Designing a minibinder against a DUF6907 domain

A tryptophan on one of the target's strands marks this binding site, with other hydrophobic side chains nearby and a run of acidic loop residues alongside. The target is a DUF6907 domain-containing protein from Streptomycetaceae, and the binder is a 65-residue, three-helix miniprotein. All structures and binding effects described here are computed predictions, not experimental measurements.

Target sequence: MSTERAVTILLGNGETATVPEPAWCTTSHDEQVERLADVLHEGPEIGFTVRTPYGFAESLQAALGQFPFASDPELRVPAVTVLVGDSWERFSPAGVVELADGLVVYAGRLRALGVELAAILAAGR

Starting binder: MSREQLVELFQFLKRLAKEYGAENFKLLQEIVLEKFKNASEEEQQIALKLLKRAAKQVRFVERDR

The two are predicted to dock like this:
């Protein structure tokens, strides 16, 4: 049985519902949801940690997510949610790969900019 | 935190996300951190975790327009 694990969800009317929980879901589901449509399964979060002069900052937090009972069928399909700027956005597998590829290219450009800066500072400009 | 406190907290966080817009997540974080500035580190982390979940529900299921 691919969905043998279950979790009990507290609903807005005070009743409970027992729903399947995918193996990748690691959230406790402690929140009360208003409706079944609001149920959210989430996997472990990853993030990009940056050391700054003022400490560590985290950016591009991402996790698997699914709203299995949403009225919109696209939301019922698992996706990767990523915090892009100030907004959570959903990505398909292809979309995540495109994002990841872009980040690799950007990292190379950032390294090149660092080399350029070092040359500028050595020349006293 | 008790179960009743978590329920009340989550309801508050959903209202907050609806009021300020889920697309303003960093502002939501600042508001929550100010509200919980005197709480334990553990309680602050619980509130921030629940805020993420509330914001995702508002952003994707309820659509803020």

Each candidate makes its swaps in the incumbent, the best binder so far.

1. What follows from Val7Ala and Phe10Ala in helix 1, with Phe60Tyr in helix 3? The candidate is predicted to bind worse. Position 10 loses its contact with target Gln32. Tyr60 hydrogen-bonds to the backbone of target Trp88 and Arg90 and reaches Leu75, but no longer rests against Trp88 and Glu89. Lost surface contact may outweigh the new bonds.

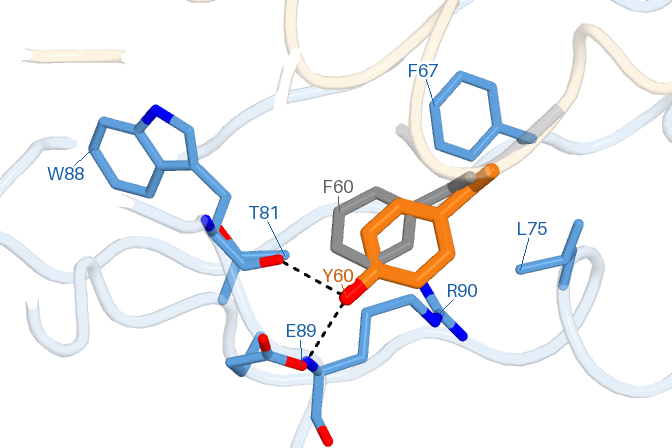
Phe60Tyr near target Phe67, Trp88 and Arg90, with the old side chain gray, the new one orange and target residues blue. Throughout, dashed lines are the polar contacts of just the one model drawn; a bond that most other predictions lack is treated as absent in the text.

2. How do Phe10Trp, Leu50Phe and Phe60Met fare? Together they are predicted to destabilize the complex. Trp10 leaves target Glu31 and Gln32 for Glu34 and Asp38, while Phe50, in helix 3, settles against Glu31. Met60 keeps the old ring's neighbors and adds target Thr81, but a flexible chain may suit this partly aromatic patch less well.

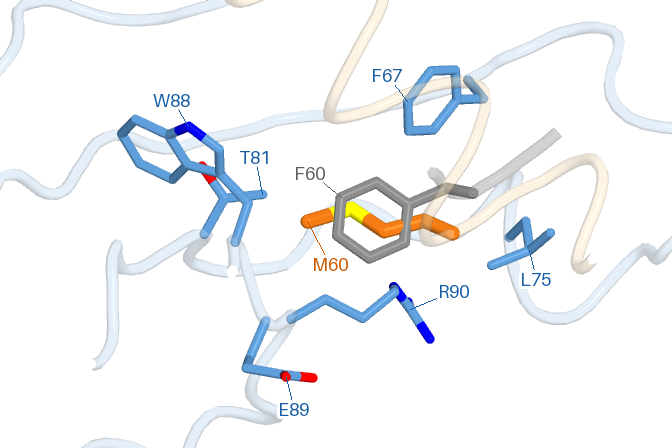
Phe60Met beside target Phe67, Thr81 and Trp88.

3. What about Glu23Asp in a loop and Phe25His in helix 2? Predicted binding is about unchanged, so the incumbent stays. Either acid at 23 only grazes target Asp86 and Ser87. His25 trades contact with target Trp88 for Asp86, keeping Leu83 and the backbone hydrogen bond to Asp86, which needs no particular side chain.

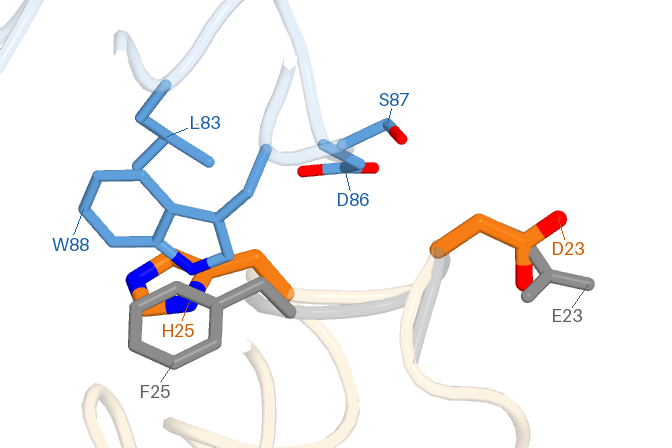
Phe25His and Glu23Asp near target Leu83, Asp86 and Trp88.

4. What do Gln57Arg, Arg59Gln and Val61Ile do in helix 3? They are predicted to diminish binding. Arg57 gains a salt bridge to target Glu31, and Ile61 touches target Phe67 as valine did. Gln59 preserves the hydrogen bonds to target Ser87 and the Trp88 backbone but, being neutral, loses the Glu89 salt bridge, a possible source of the decline.

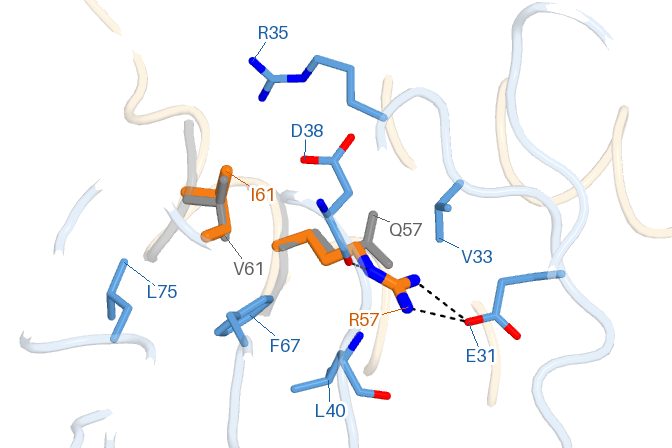
Gln57Arg and Val61Ile near target Glu31, Asp38 and Phe67.

5. What is the effect of Leu6Arg in helix 1 with Arg53Ala in helix 3? This pair is predicted to bind worse. Position 6 only brushes target Asp30 either way. Arg53 lay against target Thr27, bridged Glu31 and Glu42, and hydrogen-bonded to the Leu40 backbone. Alanine can do none of this, making it the likelier cause.

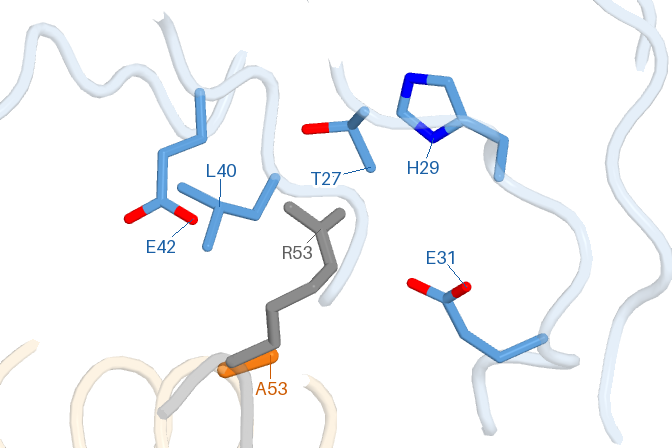
Arg53Ala amid target Thr27, Glu31, Leu40 and Glu42.

6. How does helix 3 respond to Lys56His and Phe60Val? The swaps are predicted to destabilize the complex severely. No reliable binding arrangement emerges, so the new contacts are unknown. Lys56 paired with target Glu42, and both original residues leaned on target Trp88. Shortening both may leave too little to seat the helix.

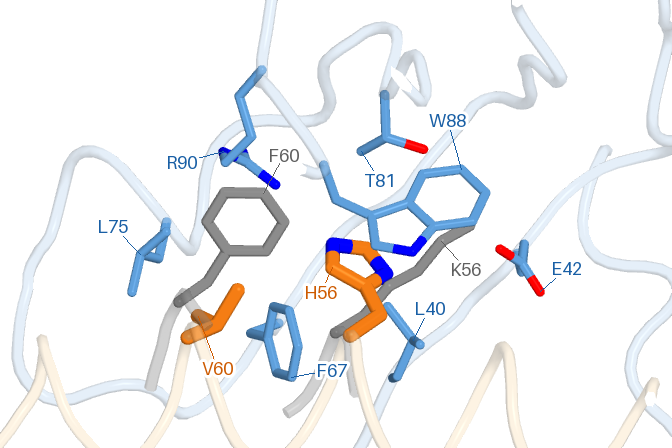
Lys56His and Phe60Val with target Glu42, Phe67 and Trp88.

7. What happens with Gln57Arg, Arg59Glu and, just past helix 3, Glu62Met? The candidate is predicted to bind far worse, and its placement on the target is uncertain. Glu59 puts a negative charge where arginine paired with target Glu89, so repulsion is plausible. Met62 also cannot keep the old salt bridge to target Arg35.

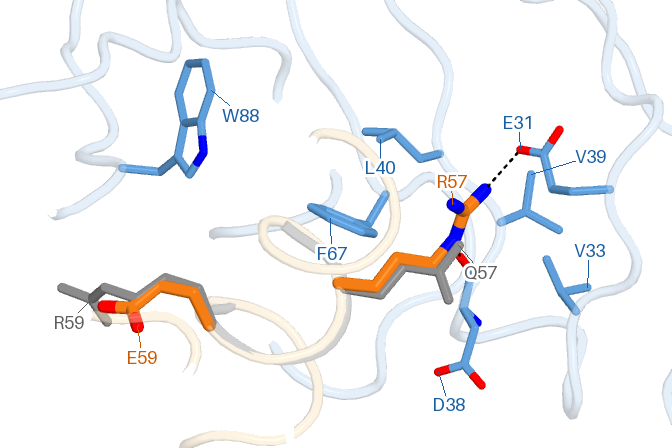
Gln57Arg and Arg59Glu with target Glu31, Asp38 and Trp88.

8. Where do Leu9Ile in helix 1 and Gln57Ile in helix 3 lead? They are predicted to boost binding, and both enter the incumbent. Position 9 has no lasting target contact before or after. Ile57 exchanges a hydrogen bond to the backbone of target Asp38 for close contact with that residue, suggesting that nonpolar bulk serves well here.

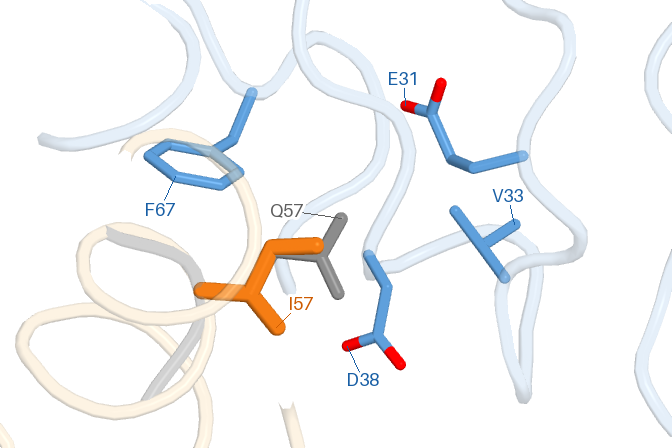
Gln57Ile near target Asp38 and Phe67.

9. What comes of Leu6Lys, Gln29Lys and Val61Arg, one in each helix? The trio is predicted to stabilize the complex and is carried forward. Lys6 adds a salt bridge to target Asp30, while position 29 stays off the interface. Arg61 keeps valine's contacts with target Ala37 and Phe67, hydrogen-bonds to the Ala37 backbone and pairs with Asp38, which binder Lys14 releases. Matching these acids with positive charge probably helps.

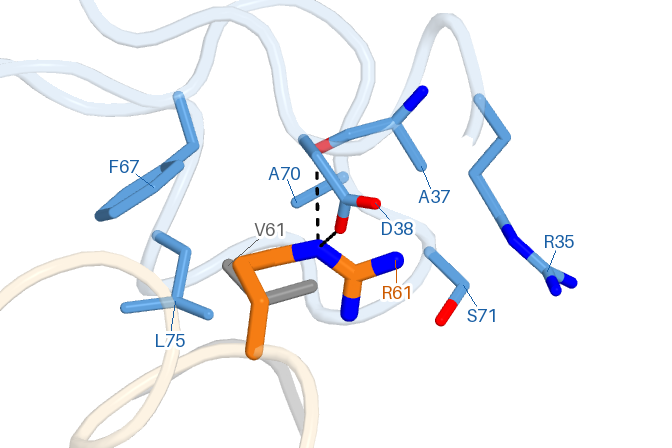
Val61Arg beside target Ala37, Asp38 and Phe67.

10. How do Val7Ile in helix 1 and Phe36Gln in helix 2 compare with the incumbent? Predicted binding holds about level, and neither is kept. Ile7 rests on target Gln32 as valine did, and neither residue at 36 steadily meets the target.

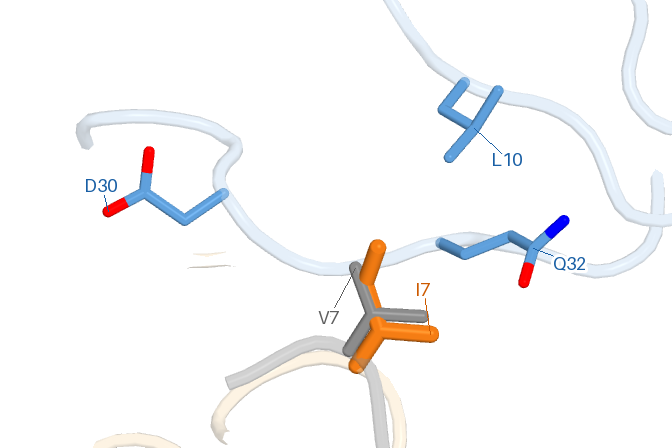
Val7Ile near target Asp30 and Gln32.

11. What results from Leu13Ala and Lys18Arg in helix 1? This candidate is predicted to bind better and becomes the incumbent. Position 13 remains off the interface. Lys18 had no steady partner, but Arg18 forms a salt bridge with target Glu34, as binder Lys14 now does too. Arginine's reach may explain the gain, although Ala13 could contribute indirectly.

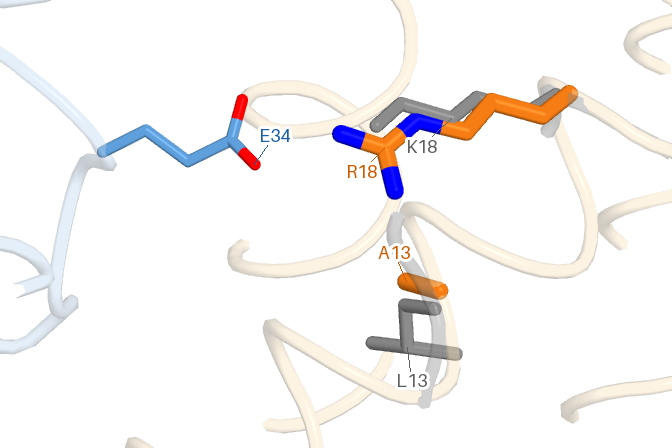
Lys18Arg and Leu13Ala with target Glu34.

12. What is the outcome of Val7Ile with Phe12Trp, both in helix 1? They are predicted to leave binding much the same, and the incumbent stands. Ile7 now touches target Glu31 as well as Gln32, while neither ring at 12 engages the target. Binder Arg53 loses a hydrogen bond to target Thr27, perhaps offsetting the added contact.

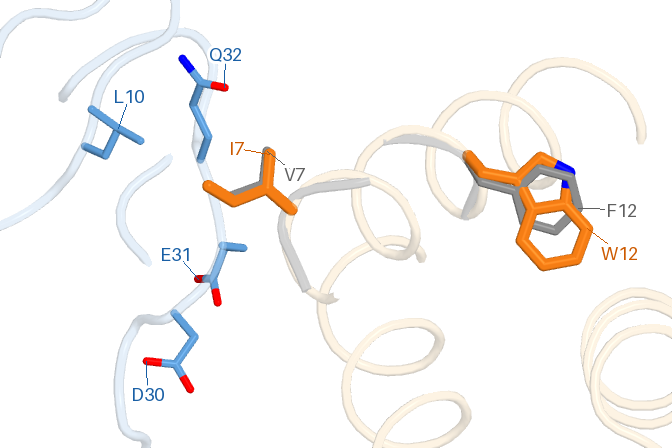
Val7Ile and Phe12Trp with target Glu31 and Gln32.

13. What do Lys26Gln in helix 2, Arg61Asn and Glu62Ser bring? The set is predicted to diminish binding. Gln26 gains a backbone hydrogen bond to target Asp86, and Ser62 removes a negative charge near target Glu34, both seemingly helpful. Asn61, however, offers target Asp38 a hydrogen bond in place of a salt bridge, which may be the greater cost.

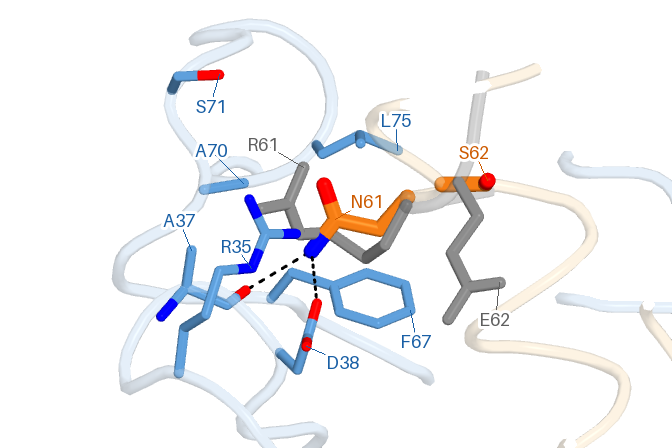
Arg61Asn and Glu62Ser near target Arg35, Ala37 and Asp38.

14. How do Glu23Arg in the loop and Lys56Met in helix 3 turn out? They are predicted to destabilize the complex sharply. Arg23 presses against target Ser87, which glutamate only skimmed, and binder Arg59 loses its hydrogen bond there. Met56 retains target Leu40, Thr81 and Trp88 but gives up Glu42, which binder Lys52 picks up. Either swap could be responsible.

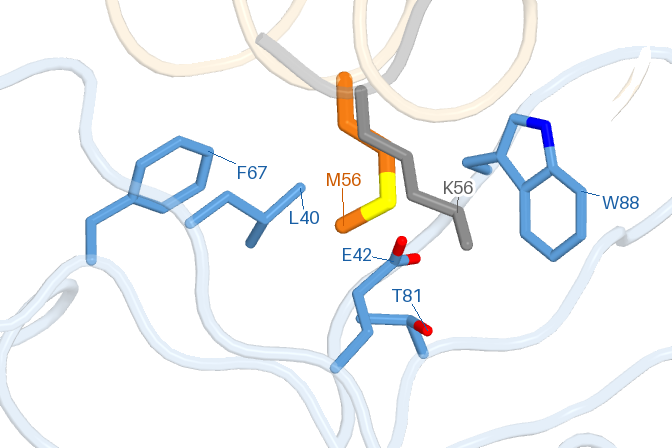
Lys56Met beside target Leu40, Glu42 and Trp88.

15. What follows from Glu23Lys with Ile57Asp? Together they are predicted to diminish binding greatly. Asp57 still touches target Phe67 but places a negative charge beside Asp38, where isoleucine fitted, so repulsion is likely. Lys23 lies against target Ser87, as arginine did, and may share the blame.

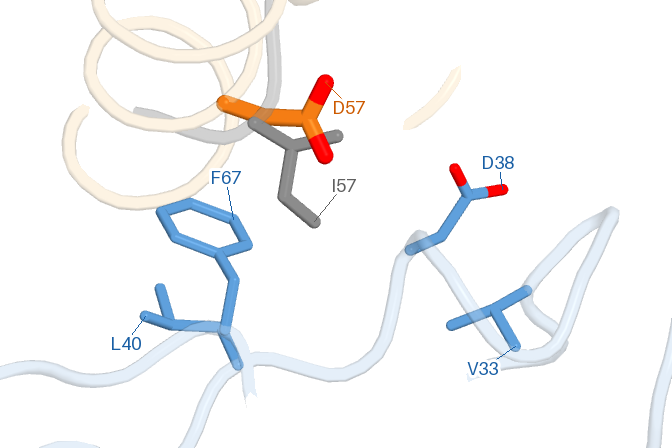
Ile57Asp near target Asp38 and Phe67.

16. What about Val7Ile paired with Lys56Asn? Binding is predicted to stay roughly even, so neither is adopted. Ile7 again adds target Glu31. Asn56 keeps only target Trp88, losing Leu40, Glu42 and Thr81, while binder Lys52 takes over the Glu42 salt bridge. Lysine at 56 thus looks replaceable. The same handover occurred in candidate 14, which shifts suspicion there toward Arg23 or methionine itself.

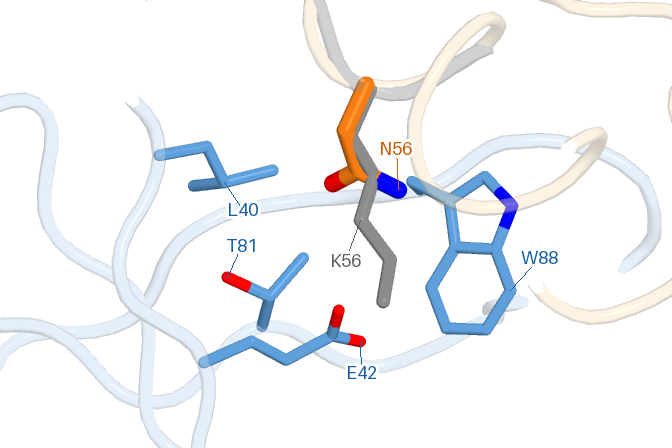
Lys56Asn beside target Leu40, Glu42, Thr81 and Trp88.

The best design is candidate 11, carrying Leu6Lys, Leu9Ile, Leu13Ala, Lys18Arg, Gln29Lys, Gln57Ile and Val61Arg. It is predicted to bind far better than the starting binder, with a confidently modelled interface.

Final binder: MSREQKVEIFQFAKRLAREYGAENFKLLKEIVLEKFKNASEEEQQIALKLLKRAAKIVRFRERDR

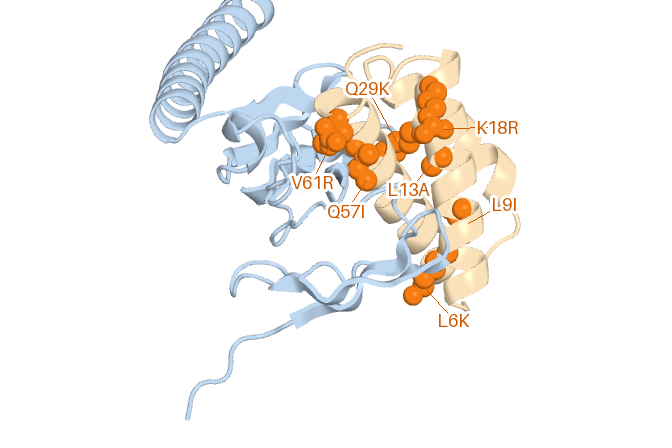
The final complex, with the target pale blue, the binder pale orange and side chains that differ from the start as orange spheres.

The predictions favor a binder that covers the target's hydrophobic patch and meets its acids with positive charge, although every swap was made in company, so individual roles are inferred. Helix 3 carries most of the interface. It is best served by phenylalanine at 60 against target Phe67 and Trp88, and by nonpolar isoleucine at 57. Its arginines matter too: binder Arg53 for target Glu31 and Glu42, Arg59 for Glu89, and Arg61 for Asp38. Target Glu42 also keeps a lysine partner, from binder position 56 or 52.

In helix 1, the predictions favor Phe10 against target Glu31 and Gln32, Lys6 facing Asp30, and Lys14 and Arg18 facing Glu34. There is latitude at binder position 7, for valine or isoleucine, and at 25, for phenylalanine or histidine. They argue against acids at 57 or 59, removing the helix 3 arginines, shrinking 56 and 60 together and, more tentatively, a long basic side chain at 23.